# Mutating a minibinder against methylated-DNA--protein-cysteine methyltransferase

The target was methylated-DNA--protein-cysteine methyltransferase: MQDVLFFDYLNCPIGVLKITASSEAITSIRFCEIISKRSKFSNPNKITSMAQKQLKEYFNHERTEFSLPLSPQRTPFQQKVWNALESIPYGKVSTYKEVAVMIGNSKAVRAVGNANSKNPITIVIPCHRVIQSNGKLGGYAGGLYRKQWLLKHENPQKIFEN

The starting binder was: QEPEEYSDDEIAFLAENIRLHVQHLGEEGIPRYRRVRRLVKELGLRNADRVVRALDRTLAEVKAAQ

Every structure and binding outcome below was predicted by computation, not measured.

## Helix 1 and the site around target E33

The first design changed the binder's L to I at position 20, E to A at position 27 and R to H at position 32. L20 had grazed target N11, C12 and P13, E27 had no steady partner, and R32 had salt-bridged target E33. It came out behind in the prediction. No reliable bound arrangement emerged, so contacts could not explain why.

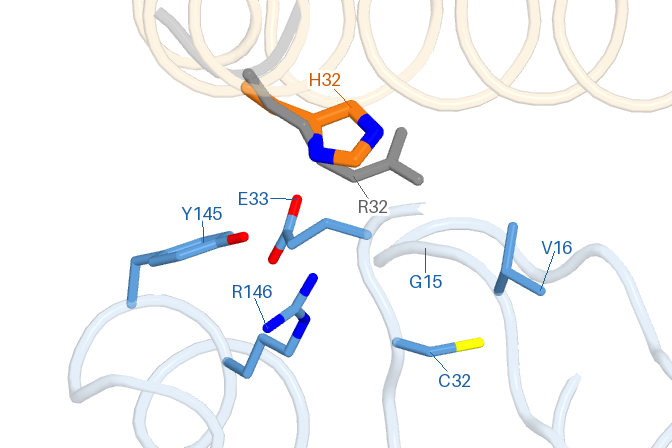
R to H at position 32 near target E33 and R146, with the old side chain gray, the new one orange and target residues blue. These views use one predicted model apiece and draw its polar contacts as dashes; the text goes by what most predictions agree on, which may be fewer bonds.

Next came E to R at position 4, E to Q at position 16 and L to F at position 20. E4 had salt-bridged target K37, while the other two brushed target N11. The set was predicted to be very damaging, leaving the binder's placement uncertain. Arginine may have repelled target K37.

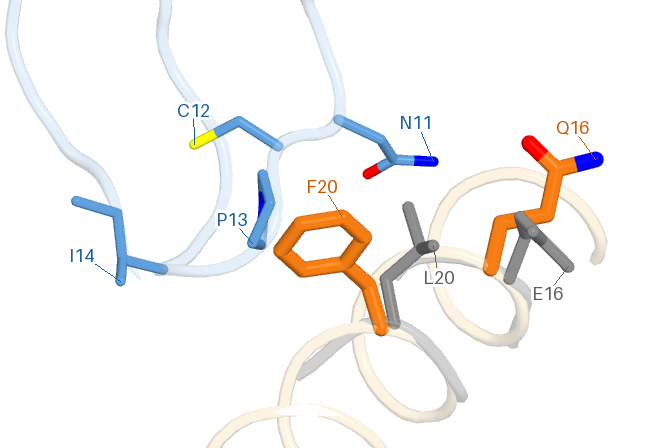
L to F at position 20 and E to Q at position 16, overlaid on the incumbent's pose near target N11 and P13.

Another design combined E to Y at position 4, F to V at position 13 and N to W at position 17. E4 had paired with target K37, F13 had nestled among target Y9, L10, N11, V16, I35 and F41, and N17 had hydrogen-bonded to target N11 and G15. The prediction put it behind, without a convincing complex. Valine plausibly underfilled that largely hydrophobic patch.

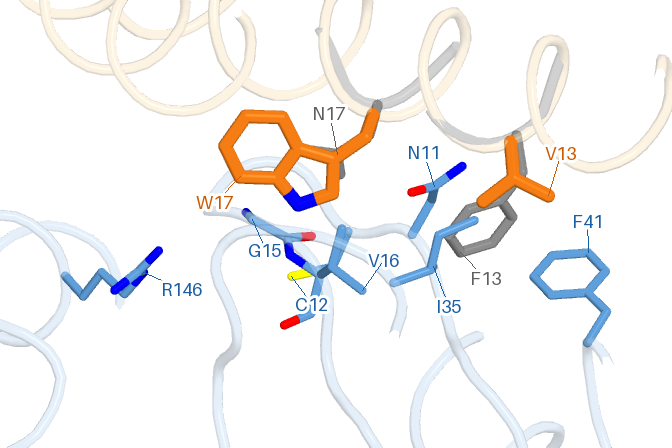
N to W at position 17 and F to V at position 13, overlaid on the incumbent's pose near target N11, V16 and F41.

R to K at position 32, L to Y at position 43 and L to D at position 45 followed. R32 had bonded to target E33, L43 had rested against target I34 and K37, and L45 had skimmed that lysine. This design came out far behind in the prediction, with no dependable geometry to reveal the cause.

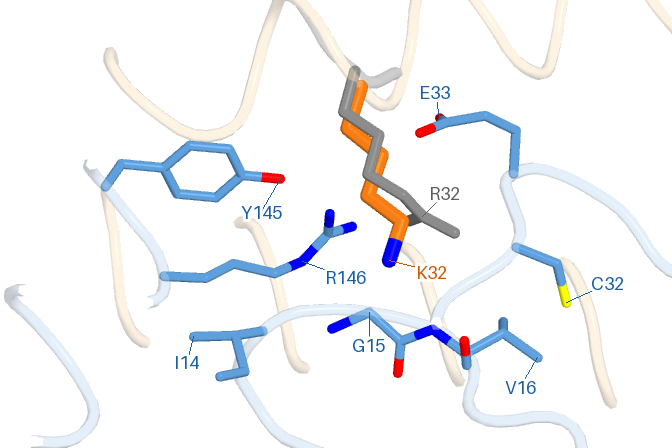
R to K at position 32, superimposed on the incumbent's pose near target E33 and R146.

Within helix 1, a design changed E to D at position 10, L to Y at position 20 and H to A at position 21. E10 had lain against target I35 and F41, L20 had grazed target P13, and H21 had hydrogen-bonded to that proline's backbone while touching target I14 and Y145. The predicted damage was large, and the docking unclear. The shorter aspartate and alanine may have lost packing.

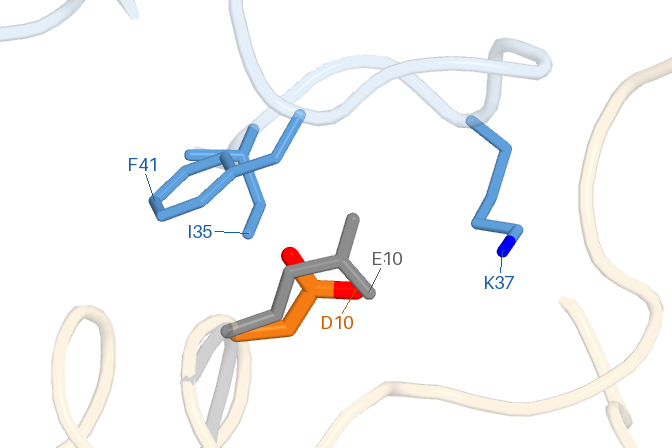
E to D at position 10, overlaid on the incumbent's pose beside target I35, K37 and F41.

Then came H to M at position 21, R to H at position 32 and L to M at position 43. H21 had bonded to target P13, R32 had paired with target E33 close to target R146, and L43 had touched target I34 and K37. This design came out far ahead in the prediction and became the incumbent.

M21 lay against target I14 and G15, M43 kept leucine's partners, H32 only grazed target E33, and binder L25 gained target I14 and W149. Better hydrophobic packing and less repulsion from target R146 probably outweighed the lost polar bonds. No mutation could take sole credit, and H32 had also appeared in a losing design.

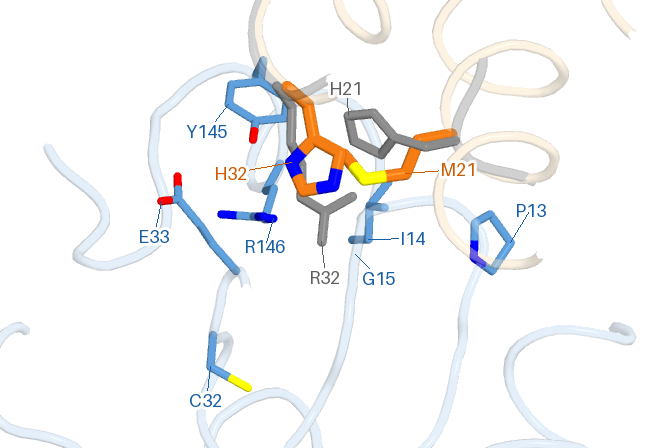
H to M at position 21 and R to H at position 32, near target I14, G15, E33 and R146.

## Helix 2 and the interface rim

The next design changed E to L at position 2, D to N at position 9 and L to V at position 39. E2 had no steady contact, D9 had brushed target F41, and L39 had leaned on target E33 and I34. The mutations were predicted to be severely damaging, and no clear complex formed. Valine, shorter and less suited to helices, may have unsettled helix 2.

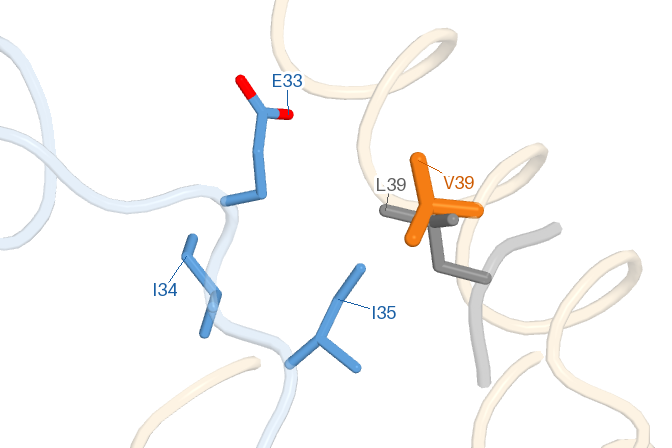
L to V at position 39, beside target E33, I34 and I35.

Q to E at position 23, E to R at position 27 and P to A at position 31 all replaced residues without lasting target contacts. Together they were predicted to be advantageous and were carried forward. The replacements made no steady contacts either, and binder L39 lost target E33, so contacts did not explain the gain. Removing proline perhaps steadied helix 2.

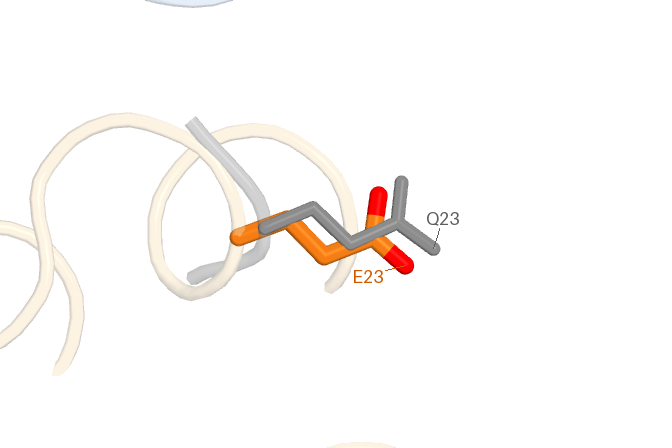
Q to E at position 23, with no target residue close enough to draw.

## The patches around target I35 and I14

One design joined F to I at position 13, E to L at position 28, M to L at position 43 and V to A at position 62. F13 had filled the patch around target V16 and F41, E28 had touched target Y145, M43 had met target I34 and K37, and V62 had no regular partner. It fell far behind in the prediction and could not be placed reliably. Isoleucine may have been a poor substitute for the broad aromatic ring.

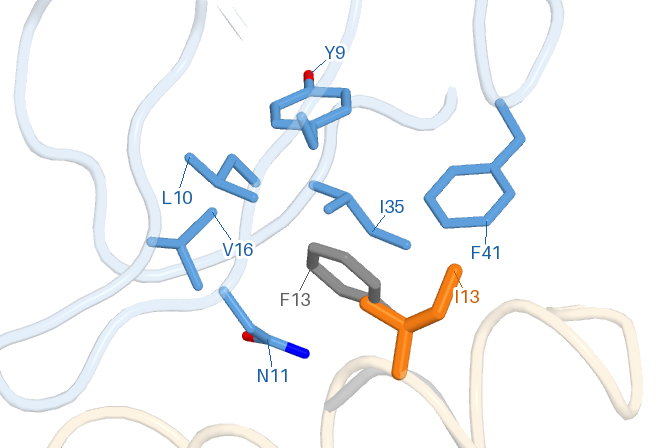
F to I at position 13, superimposed on the incumbent's pose among target Y9, V16, I35 and F41.

Another changed E to I at position 10, F to H at position 13, E to S at position 16 and L to W at position 45. E10 and F13 had shared target I35 and F41, with E10 also salt-bridging target K37; E16 and L45 had grazed target N11 and K37, respectively. Heavy damage was predicted, with no trustworthy pose. Histidine retained a ring but was perhaps too polar.

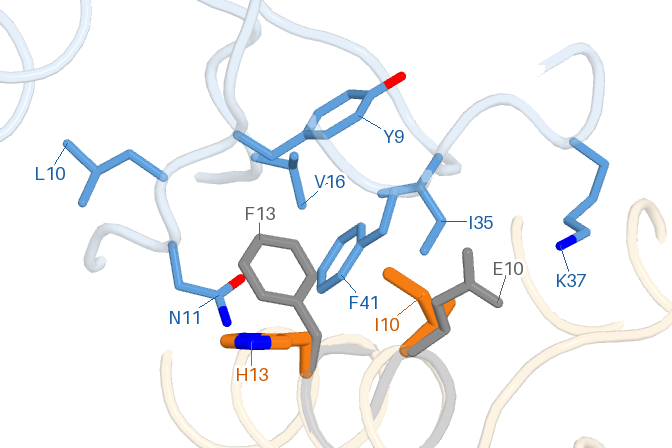
F to H at position 13 and E to I at position 10, overlaid on the incumbent's pose near target I35, K37 and F41.

E to K at position 5, E to L at position 16 and L to E at position 25 came next. E5's backbone had bonded to target K37, E16 had brushed target N11, and L25 had sat against target I14, Y145 and W149. The prediction placed this design far behind, its orientation unresolved. Burying a charge against those hydrophobic side chains was probably costly.

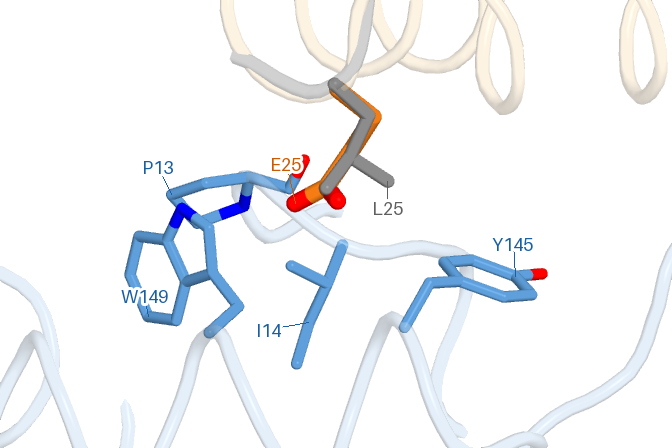
L to E at position 25, overlaid on the incumbent's pose near target I14, Y145 and W149.

A further design carried F to D at position 13, M to A at position 21 and H to Y at position 32. F13 had covered the patch around target V16, M21 had met target I14 and G15, and H32 had touched target E33. It was predicted to be highly damaging and yielded no settled complex. Lost hydrophobic surface on helix 1 was a likely cause.

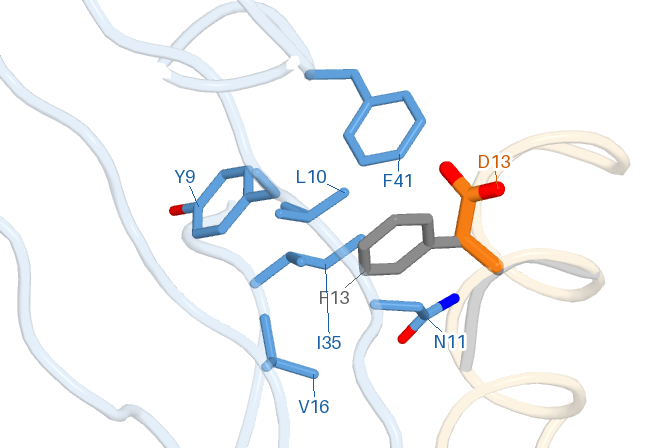
F to D at position 13, superimposed on the incumbent's pose among target Y9, V16 and F41.

Then came E to R at position 5, E to N at position 10 and M to R at position 43, where each old residue had contacted target K37. The design came out far behind in the prediction, with uncertain docking. Removing acids and adding arginines around a lysine probably made the local charge unfavorable.

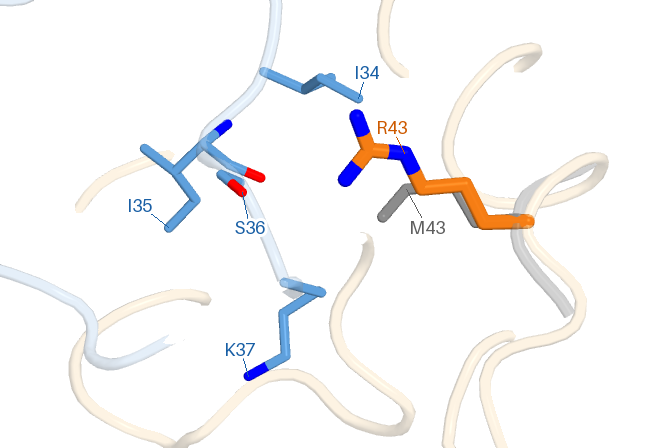
M to R at position 43, overlaid on the incumbent's pose near target I34 and K37.

The following design changed L to M at position 14, K to R at position 41, R to A at position 53 and K to L at position 63. Only L14 had a steady partner, target I35. It came out ahead in the prediction and became the incumbent. M14 reached both target I34 and I35, while M43 lost the former. Binder H32 gained a hydrogen bond to target E33, and binder L45 settled against target K37. Methionine's longer reach may have helped, though its effect was not isolated.

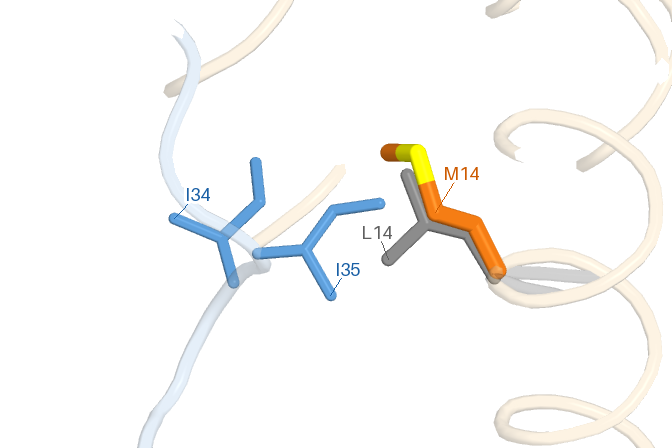
L to M at position 14, beside target I34 and I35.

## Contacts around target P13, E33 and N11

E to N at position 4, L to K at position 20, L to N at position 25 and E to P at position 28 were tried together. E4 had touched target K37, L20 target N11 and C12, L25 target I14, Y145 and W149, and E28 target Y145. The combination was predicted to be very damaging. K20 and P28 kept their partners, but N4 loosened and N25 traded its packing for a hydrogen bond to target P13's backbone, probably a poor exchange.

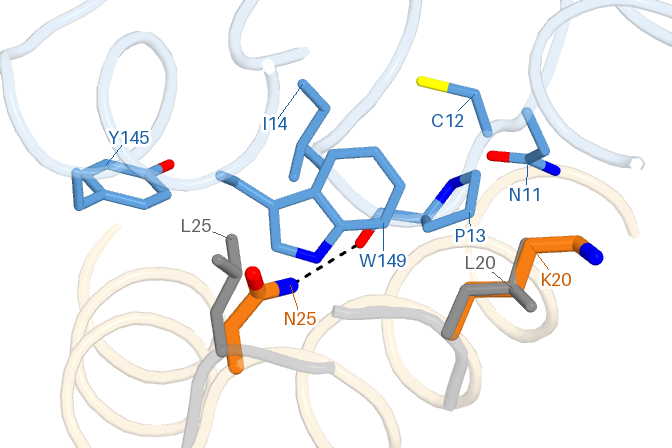
L to N at position 25 and L to K at position 20, near target N11, P13, I14 and W149.

Another design changed M to A at position 21, E to A at position 28 and H to R at position 32. M21 had covered target I14 and G15, E28 had touched target Y145, and H32 had hydrogen-bonded to target E33. It came out behind in the prediction. Both alanines made only glancing contact, and R32 regained its salt bridge to target E33, again near target R146. Thinner packing and renewed repulsion could both have contributed.

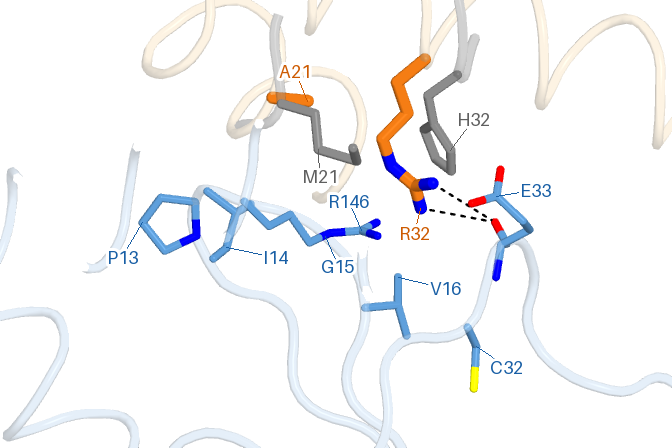
H to R at position 32 and M to A at position 21, near target I14, E33 and R146.

Next were E to G at position 4, E to K at position 10, H to S at position 32 and R to Q at position 35. E4 had touched target K37, E10 had met target I35 and F41, and H32 and R35 had held target E33 by a hydrogen bond and a salt bridge. Severe damage was predicted, without a credible bound structure. A weaker hold on target E33, or repulsion from target K37, may have been responsible.

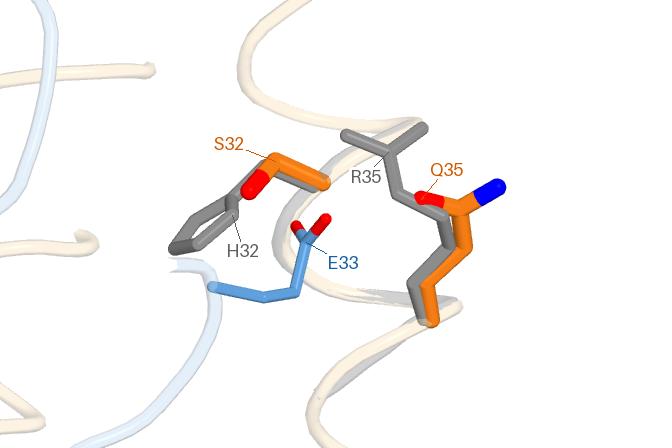
R to Q at position 35 and H to S at position 32, overlaid on the incumbent's pose beside target E33.

E to D at position 4, N to Y at position 17 and L to D at position 45 followed. E4 and L45 had touched target K37, while N17 had hydrogen-bonded to target N11 and G15. This design came out far behind in the prediction. D45 salt-bridged target K37, but Y17 exchanged asparagine's bonds for a bond to target E33's backbone, and binder Y6 lost target I35. The bulky tyrosine may have shifted the binder.

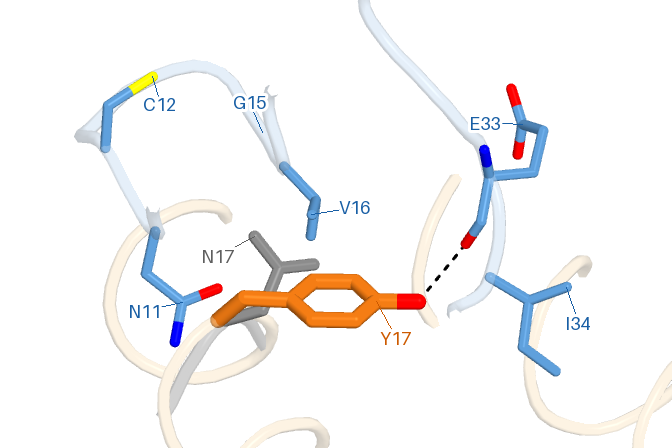
N to Y at position 17, among target N11, G15, V16 and E33.

## The whole interface

The best design, far ahead of the start in the prediction, was the incumbent that introduced M14: QEPEEYSDDEIAFMAENIRLMVEHLGREGIAHYRRVRRLVREMGLRNADRVVAALDRTLAEVLAAQ

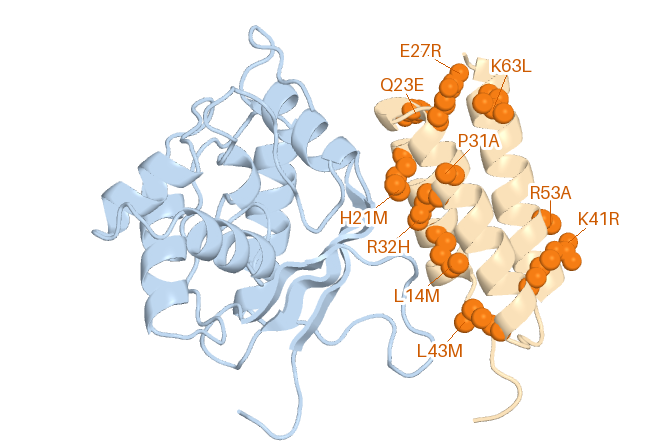
The final complex, with the target pale blue, the binder pale orange and side chains that differ from the start as orange spheres.

Because mutations came in groups, preferences at single positions remain inferences. The predictions favor a hydrophobic face on binder helix 1: phenylalanine at 13 for the patch around target V16 and F41, methionine at 14 for target I34 and I35, methionine at 21 for target I14, and leucine at 25 for target Y145 and W149.

Around that face, they favor a compact asparagine at 17 for target N11 and G15, histidine at 32 and arginine at 35 for target E33, and tyrosine at 6 against target I35. Near target K37, they favor glutamates at 4, 5 and 10 with nonpolar side chains at 43 and 45. They disfavor small or polar replacements on the hydrophobic face, bulk at 17, and positive charge near target K37 or R146, even when it brings a salt bridge.